# Shaping an antibody against 8-oxo-dGTP diphosphatase

The target is 8-oxo-dGTP diphosphatase from Desulfovibrionaceae, a type of enzyme that removes oxidized nucleotides. The site spans loops, strands and part of a helix, mixing charged residues with aromatic rings and prolines.

Target sequence: MTRRIPIPVVAGIIWKEGQFLCAERPQGKDYAGWWEFPGGKVEKNESLGNALVRELQEELGITPTRFDFWIEKIVDYPEYTVKLHFFDIWEFTGEVTSLENQRFDWFNLTALVNVKFLPVNYKILEMLQTRELRSNT

Starting antibody Fv: VH: QVQLVESGGGVVQPGRSLRLSCAASGFTVRDAGMHWVRQAPGKGLEWVAVINAGDDKTYSVDSVKGRFTISRDNSKNTLFLQMNSLRAEDTAVYYCAKISTGPDSPGPRAVWGQGTTVTVSS VL: QSVLTQPPSVSAAPGQKVTISCSGSSSNSLAWLISWYQQLPGTAPKLLIYDDSTRASGIPDRFSGSKSGTSTTLGITGLQTGDEADYYCGTYDEDAFAYVFGGGTKLTVL

The two are predicted to dock like this:
């Protein structure tokens, strides 16, 4: 069976005071105005960790200093396959700065009504909510 | 600029076969998710099948599994639907469509052909 | 079985406003991005709206889309007799690897 090579993507769940940071996709891109976890495509010959650090430096001006891989998700669209790698980011240096003209905001898992997230993020958010419930019991 | 033109429809008896074609221009079929969608007379749209870009994996609605096969010839930039063991309920206008569903997909999000009519009648 | 539910018909007079709803039946439908298609009598479907609210190229701004919860709405203002058509919502269900259409809504302009 022939397989497509998935496009590897990294994404950061950046934690601060029980909230996580998301970026609004800028005007001029597909899904403009929709929210996503910060991150991006892994470049050729780049490790996942290096991609995460590079993307967050480029977009936010921060450097993750303590982060752990959480989960991967493969999404098969008819036109391509994406392999998403999500990291919990517990500590970082620098001040969150909009370096690519995105809006950023801090979100609470209980206050996401009427926020448009990219479709794959809704499933990740559900899984994250379940994970956080278990850690509180 | 992006165009899809279906052909190959006709009147056939139940149990027979028909092959539909969809000639594409303005994009490369290999790089797109390509769909067949049908519409029975006086009824709504029903998705029939998809073929993935690149890996050529296919998926179809349960009512046509084992009978219909979606395929493409990348050298002719043409999509096909092979319809075997045709039944009266397969009577419909058949459309091919390019539908882009993933983020950052290039080009128009959906393009439809004009349709080709298949009538299965004894 | 993923289902998108639309009212079978709506009607209004020229110049008025109409809305057409599209509701998902599965728990995953909150994540679905809805496209809207117009099918004029005797013609192929045409994309109006994608990603719930983004107008396709060349579609006038009197066509709009919005989403609340699992329900998505097509709005048409300044109704014209040429808007009399069937309207379908559609989405890709990534868990089923299948595209899903609503049952369609016939718009009559009286």
């Amino acid at each position: 069976m022939t397989r497509r090579i998935p496009i590897p993507v990294v994404a950061g769940i950046i934690w601060k005071e029980g909230q996580f940071l998301c970026a609004e996709r800028p005007q001029g891109k597909d899904y403009a105005g929709w929210w996503e976890f910060p991150g991006g495509k892994v470049e050729k010959n780049e490790s996942l960790g290096n991609a995460l650090v590079r993307e967050l430096q480029e977009e936010l001006g921060i450097t993750p200093t303590r982060f752990d891989f959480w989960i991967e998700k493969i999404v098969d669209y008819p036109e391509y396959t994406v392999k998403l790698h999500f990291f919990d980011i517990w500590e970082f240096t620098g001040e969150v700065t909009s370096l690519e003209n995105q809006r950023f905001d801090w979100f609470n898992l209980t206050a996401l009504v009427n926020v448009k997230f990219l479709p794959v993020n809704y499933k990740i958010l559900e899984m994250l909510q379940t994970r956080e419930l278990r850690s509180n019991t | 600029q992006v165009q899809l033109v279906e052909s190959g429809g006709g009147v056939v008896q139940p149990g027979r076969s028909l092959r539909l074609s969809c000639a594409a221009s303005g994009f490369t079929v290999r790089d797109a998710g390509m769909h067949w969608v049908r519409q029975a007379p006086g009824k709504g749209l029903e998705w029939v099948a998809v073929i993935n870009a690149g890996d050529d994996k296919t998926y179809s609605v349960d009512s046509v599994k084992g009978r219909f096969t979606i395929s493409r010839d990348n050298s002719k930039n043409t999509l096909f639907l092979q319809m075997n063991s045709l039944r009266a309920e397969d009577t419909a206008v058949y459309y091919c469509a390019k539908i882009s569903t993933g983020p950052d997909s290039p080009g128009p999000r959906a393009v439809w052909g004009q349709g080709t009519t298949v009538t299965v009648s004894s | 079985q993923s289902v998108l539910t639309q009212p079978p018909s709506v009607s209004a007079a020229p110049g008025q406003k109409v809305t057409i709803s599209c509701s998902g039946s599965s728990s995953n439908s909150l994540a679905w991005l809805i496209s809207w298609y117009q099918q004029l009598p005797g013609t192929a479907p045409k994309l109006l709206i994608y990603d719930d609210s983004t107008r396709a190229s060349g579609i006038p701004d009197r066509f709009s889309g919005s989403k609340s919860g699992t329900s998505t709405t097509l709005g048409i203002t300044g109704l014209q007799t040429g808007d009399e058509a069937d309207y379908y919502c559609g989405t890709y269900d990534e868990d089923a690897f299948a595209y899903v259409f609503g049952g369609g809504t016939k718009l009559t302009v009286l």

All structures and outcomes here are computed, with no experiment behind them. Numbering runs sequentially along each chain. Antibody residues are marked heavy-chain or light-chain, and all others belong to the target. Each candidate is compared with the baseline, the best design so far.

## Heavy-chain Gly54 to Ala, Asp55 to Thr, Asp104 to Asn; light-chain Asp95 to Arg

Heavy-chain Gly54 grazes Arg4, while the three aspartates form salt bridges with Arg4, Arg25 and Lys123, respectively. Do these changes tend to improve or spoil binding?

They are predicted to spoil it, and no reliable pose emerges. Removing three charge pairs is a plausible cause, though no change is isolated.

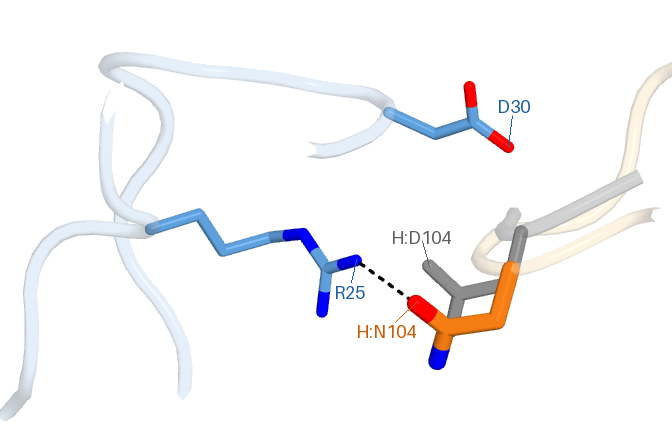
Heavy-chain Asp104 (gray) to Asn (orange), beside target Arg25 and Asp30 (blue). Each close-up shows one of several predicted models, with close polar atoms joined by dashes; the description keeps to bonds found in a majority of the models.

## Heavy-chain Ala53 to Arg, Pro103 to Leu; light-chain Ala31 to Ile, Leu33 to Trp

Heavy-chain Ala53 makes backbone hydrogen bonds with Arg4 and Pro78, and heavy-chain Pro103 rests against Tyr31 and Tyr77. Light-chain Ala31 meets Tyr122, and light-chain Leu33 meets Tyr31, Trp34 and Pro119. Should this set go into affinity maturation?

No; it severely undermines predicted binding. The complex cannot be modelled with confidence, perhaps because four larger side chains crowd the interface.

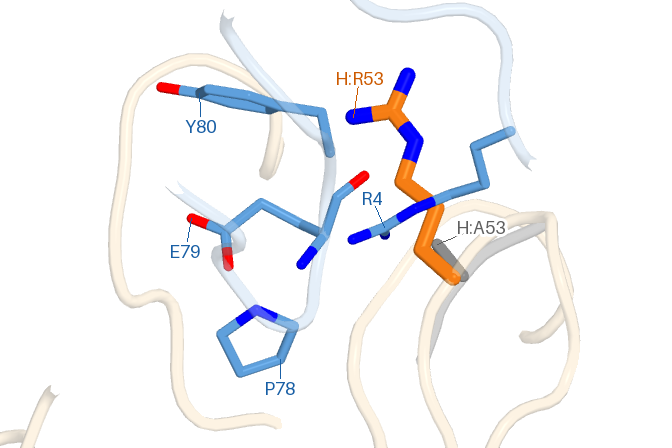
Heavy-chain Ala53 to Arg, laid onto the baseline's pose near Arg4, Pro78 and Glu79.

## Heavy-chain Asp31 to Gln, Asp55 to Tyr; light-chain Ala31 to Trp, Tyr92 to Asp

Heavy-chain Asp31 brushes Glu79, and heavy-chain Asp55 pairs with Arg4. Light-chain Ala31 touches Tyr122, while light-chain Tyr92 contacts Asp76 and Pro78. Would this candidate be preferred over the baseline?

No, the baseline is predicted to bind far better. The candidate's placement is uncertain, but added bulk and a missing salt bridge could both contribute.

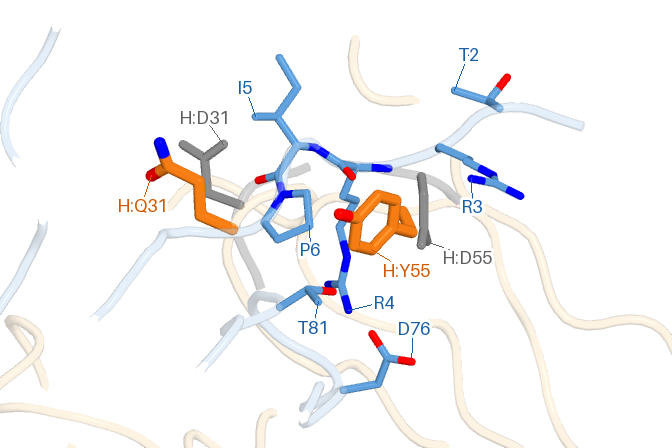
Heavy-chain Asp55 to Tyr and Asp31 to Gln, laid onto the baseline's pose with Arg3, Arg4 and Asp76.

## Heavy-chain Gly54 to Pro

This glycine only skims Arg4. Does proline improve binding, or is it a liability?

It is a predicted liability, leaving no dependable pose. The loop may need backbone angles that proline's ring forbids.

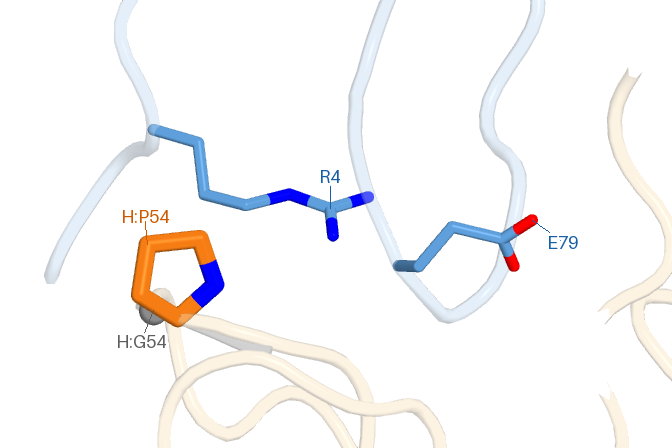
Heavy-chain Gly54 to Pro, laid onto the baseline's pose near Arg4 and Glu79.

## Light-chain Ala31 to Pro

This alanine lies against Tyr122 on the target's helix. If we swap in proline, does the antibody hold on any differently?

Yes, its predicted hold weakens, and the pose becomes uncertain. Proline may distort the first light-chain loop.

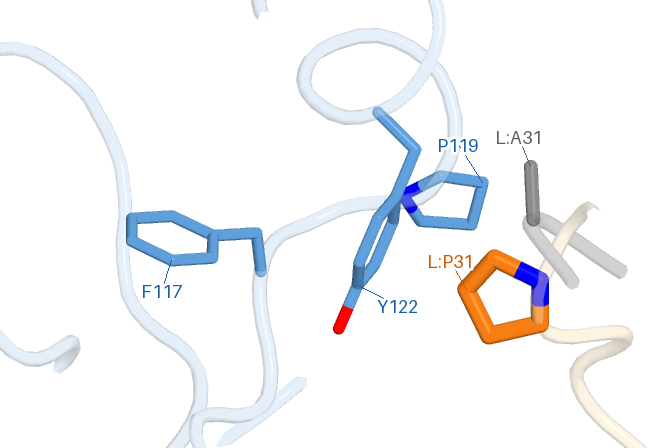
Light-chain Ala31 to Pro, near Phe117, Pro119 and Tyr122.

## Heavy-chain Thr101 to Lys

In the third heavy-chain loop, this threonine hydrogen-bonds to Tyr31 and Glu79 through its backbone, and to Glu79 through its hydroxyl. Would you keep a lysine here or drop it?

Drop it; computed binding suffers badly, with no convincing pose. Although Glu79 offers an opposite charge, lysine is probably too long for a spot where the backbone lies so close.

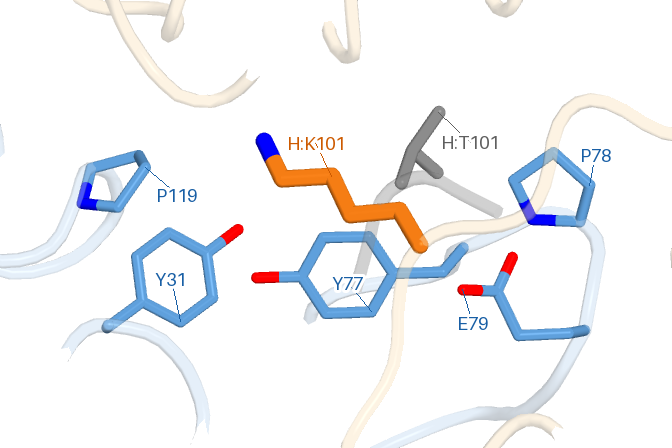
Heavy-chain Thr101 to Lys, laid onto the baseline's pose among Tyr31, Tyr77 and Glu79.

## Heavy-chain Asn52 to Gly

This asparagine in the second heavy-chain loop presses against Arg4 and Pro78. Does glycine tend to improve or spoil binding?

It is predicted to improve it, and this candidate becomes the baseline. Glycine hardly reaches either residue, but heavy-chain Lys57 gains a salt bridge with Asp76, and light-chain Phe97 settles against Pro78. Removing the side chain may let its neighbours fit more closely.

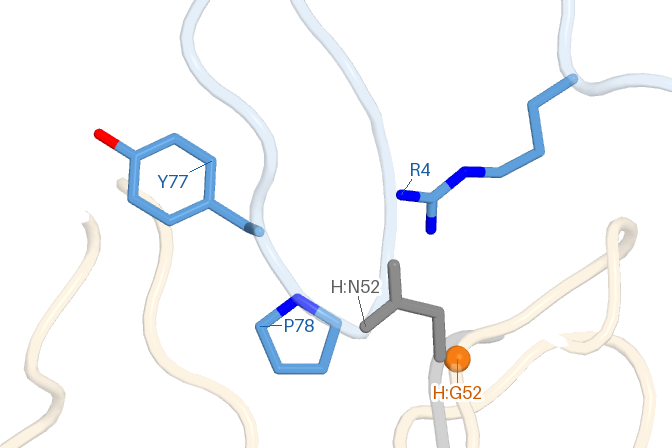
Heavy-chain Asn52 to Gly, near Arg4, Tyr77 and Pro78.

## Heavy-chain Gly33 to Trp

This glycine lightly touches Pro78 and Glu79. Should tryptophan go into the next round?

No; it is expected to undermine binding greatly, and no trustworthy pose results. There is probably too little room for its double ring.

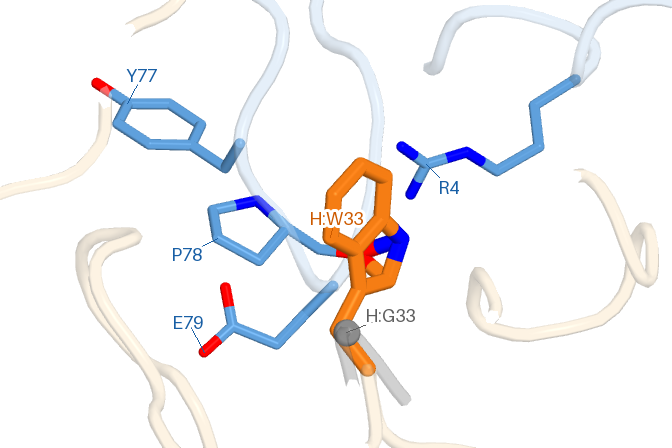
Heavy-chain Gly33 to Trp, near Tyr77, Pro78 and Glu79.

## Light-chain Tyr92 to Phe

This tyrosine leans on Tyr77 and Pro78 and hydrogen-bonds to the backbone of Asp76. Would phenylalanine be preferred for engaging the target?

No, the baseline has better modelled binding, and the candidate's pose is unresolved. Phenylalanine lacks the hydroxyl, suggesting that the hydrogen bond helps in this particular baseline.

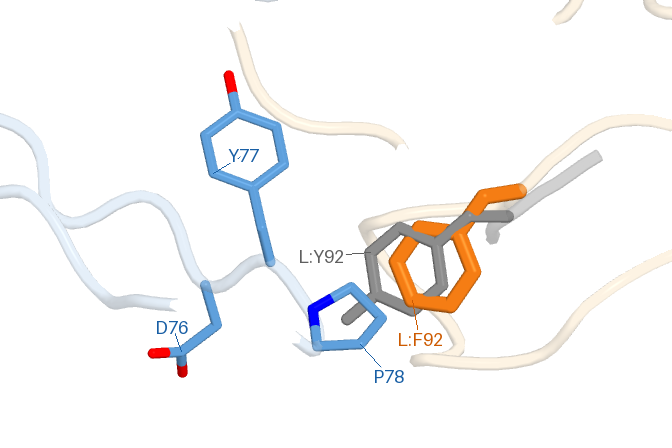
Light-chain Tyr92 to Phe, beside Asp76, Tyr77 and Pro78.

## Heavy-chain Val50 to Ile, Pro103 to Leu, Ser105 to Asp; light-chain Leu30 to Asp

Heavy-chain Val50 touches Pro78, heavy-chain Pro103 meets Tyr31 and Tyr77, and heavy-chain Ser105 hydrogen-bonds to Asp30 and Glu79. Light-chain Leu30 grazes Tyr122. Does this set improve binding, or is it a liability?

It is a predicted liability. The pose shifts, neither new aspartate makes lasting contact, and the new leucine trades Tyr77 for Leu118. Heavy-chain Lys57 also loses Asp76. Repulsion of heavy-chain Asp105 by Asp30 and Glu79 may contribute.

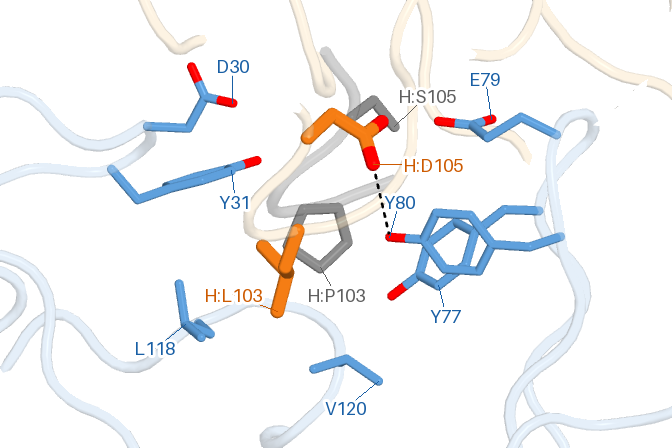
Heavy-chain Pro103 to Leu and Ser105 to Asp, with Asp30, Tyr31, Glu79 and Leu118.

## Heavy-chain Pro106 to Lys

This proline has no consistent target contact. With lysine swapped in, does the antibody hold on differently?

Yes, its computed grip loosens. Lysine finds no partner, and heavy-chain Asp104 and Ser105 lose their backbone hydrogen bonds to Asp30. Proline probably helps by shaping the loop.

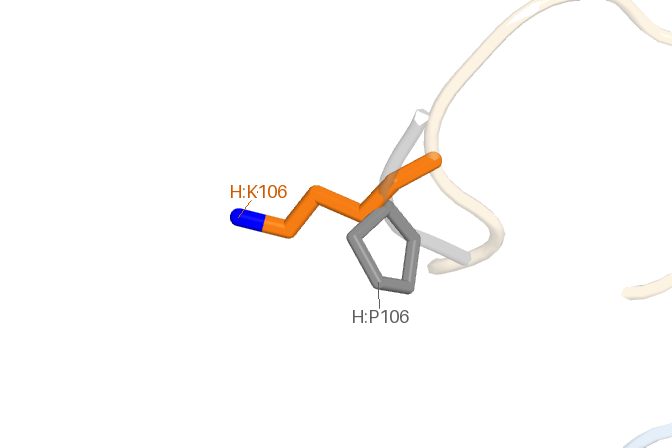
Heavy-chain Pro106 to Lys, with no target residue close enough to draw.

## Light-chain Leu33 to Val

This leucine sits against Tyr31, Trp34 and Pro119. Would you keep valine or drop it?

Keep it; predicted binding improves greatly, making this the baseline. Valine retains all three contacts while the third heavy-chain loop rearranges its hydrogen bonds. Heavy-chain Pro103 switches from Tyr80 to Arg25, heavy-chain Asp104 switches from Asp30 to Tyr80, and the heavy-chain Thr101 hydroxyl releases Glu79. The shorter side chain may let that loop seat better.

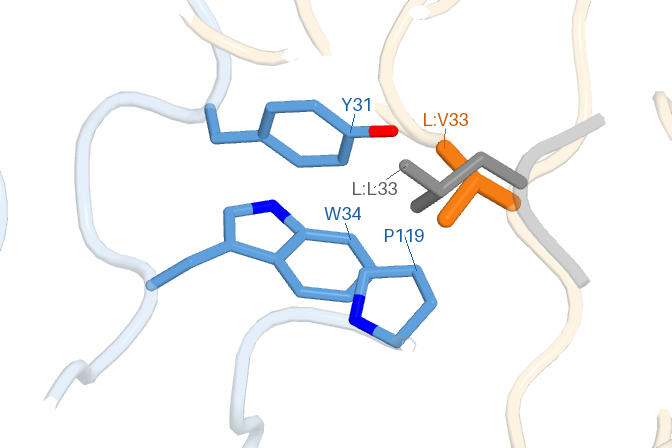
Light-chain Leu33 to Val, against Tyr31, Trp34 and Pro119.

## Light-chain Asp95 to Glu

This aspartate forms a salt bridge with Lys123. Does glutamate tend to improve or spoil binding?

It seems to do neither in the prediction, so the baseline stays. Glutamate makes no stable contact, suggesting that this bridge adds little.

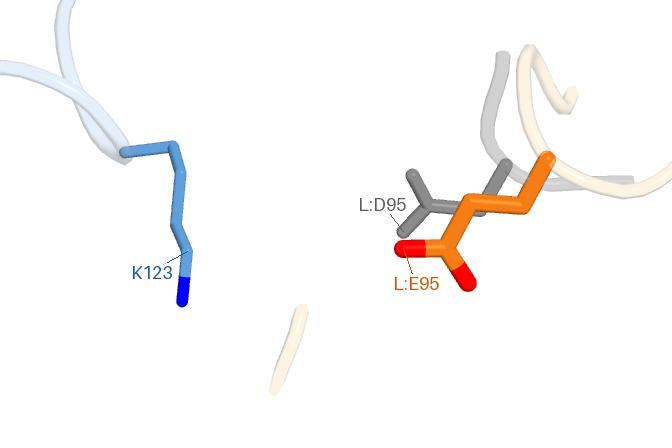
Light-chain Asp95 to Glu, near Lys123.

## Heavy-chain Thr101 to Ala, Asp104 to Phe; light-chain Ala31 to Leu, Asp52 to Gly

Heavy-chain Thr101 bonds to Tyr31 and Glu79, and heavy-chain Asp104 pairs with Arg25. Light-chain Ala31 touches Pro119 and Tyr122, and light-chain Asp52 touches Trp34. Should these changes go into affinity maturation?

No; they undermine modelled binding. Phenylalanine reaches Val9, Lys41, Tyr80 and Val82, but the changed positions lose their links to Tyr31, Arg25, Pro119 and Trp34. The new packing apparently cannot compensate.

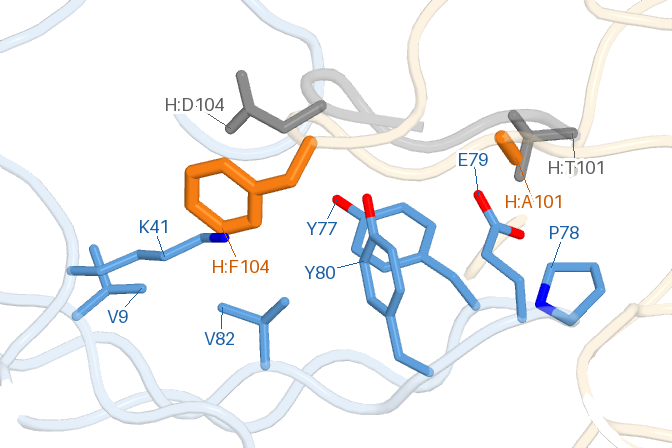
Heavy-chain Asp104 to Phe and Thr101 to Ala, with Val9, Lys41, Glu79, Tyr80 and Val82.

## Heavy-chain Arg30 to Ser; light-chain Leu30 to Gly, Ala31 to Gly, Tyr92 to Phe

Heavy-chain Arg30 has no regular partner. Light-chain Leu30 brushes Tyr122, light-chain Ala31 meets Pro119 and Tyr122, and light-chain Tyr92 contacts Asp76 through Pro78. Would this candidate be preferred over the baseline?

Yes, it is predicted to bind better, and all four changes are kept. Phenylalanine retains only Pro78, while light-chain Phe97 gains Tyr77 and heavy-chain Pro103 gains Leu118. Light-chain Tyr92 to Phe hurt on its own in an earlier baseline, so other changes may offset or remove its cost. The contacts do not reveal which.

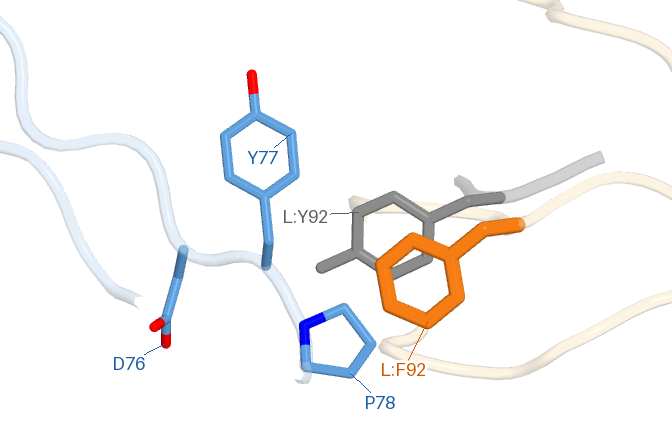
Light-chain Tyr92 to Phe in this candidate, beside Asp76, Tyr77 and Pro78.

## What this target wants from a binder

The best design carries heavy-chain Arg30 to Ser and Asn52 to Gly, plus light-chain Leu30 to Gly, Ala31 to Gly, Leu33 to Val and Tyr92 to Phe. Its interface is confidently modelled, and its predicted binding is far better than the start's.

Final sequences: VH: QVQLVESGGGVVQPGRSLRLSCAASGFTVSDAGMHWVRQAPGKGLEWVAVIGAGDDKTYSVDSVKGRFTISRDNSKNTLFLQMNSLRAEDTAVYYCAKISTGPDSPGPRAVWGQGTTVTVSS VL: QSVLTQPPSVSAAPGQKVTISCSGSSSNSGGWVISWYQQLPGTAPKLLIYDDSTRASGIPDRFSGSKSGTSTTLGITGLQTGDEADYYCGTFDEDAFAYVFGGGTKLTVL

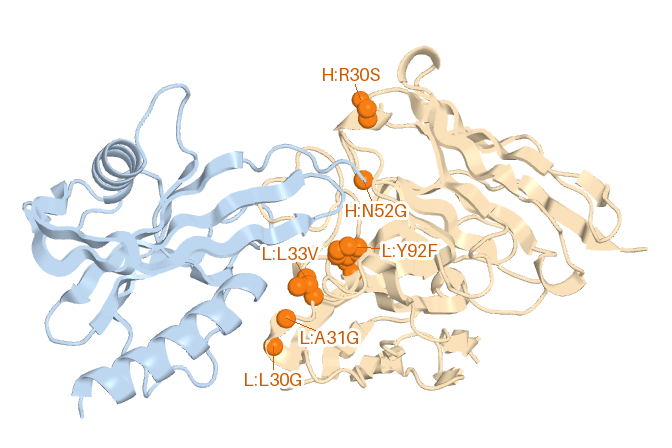
The final complex, with the target pale blue, the antibody pale orange and changed side chains as orange spheres.

The predictions favor a close fit around Asp76 through Tyr80 and around Tyr31 and Trp34. Heavy-chain positions 53 and 101 to 105 supply backbone hydrogen bonds, apparently supported by heavy-chain Pro106. Light-chain positions 92 and 97 offer aromatic rings to Pro78, and compact light-chain Val33 suits Tyr31 and Trp34. Heavy-chain Lys57, Asp104 and Arg109 complement the charges of target Asp76, Arg25 and Asp30, respectively.

They also favor glycine at heavy-chain positions 33, 52 and 54, and probably a small residue at light-chain position 31. They argue against proline at heavy-chain 54 or light-chain 31, lysine at heavy-chain 101 or 106 and, less certainly, added negative charge near Asp30 and Glu79. Across these candidates, trimming side chains does more for predicted binding than enlarging them.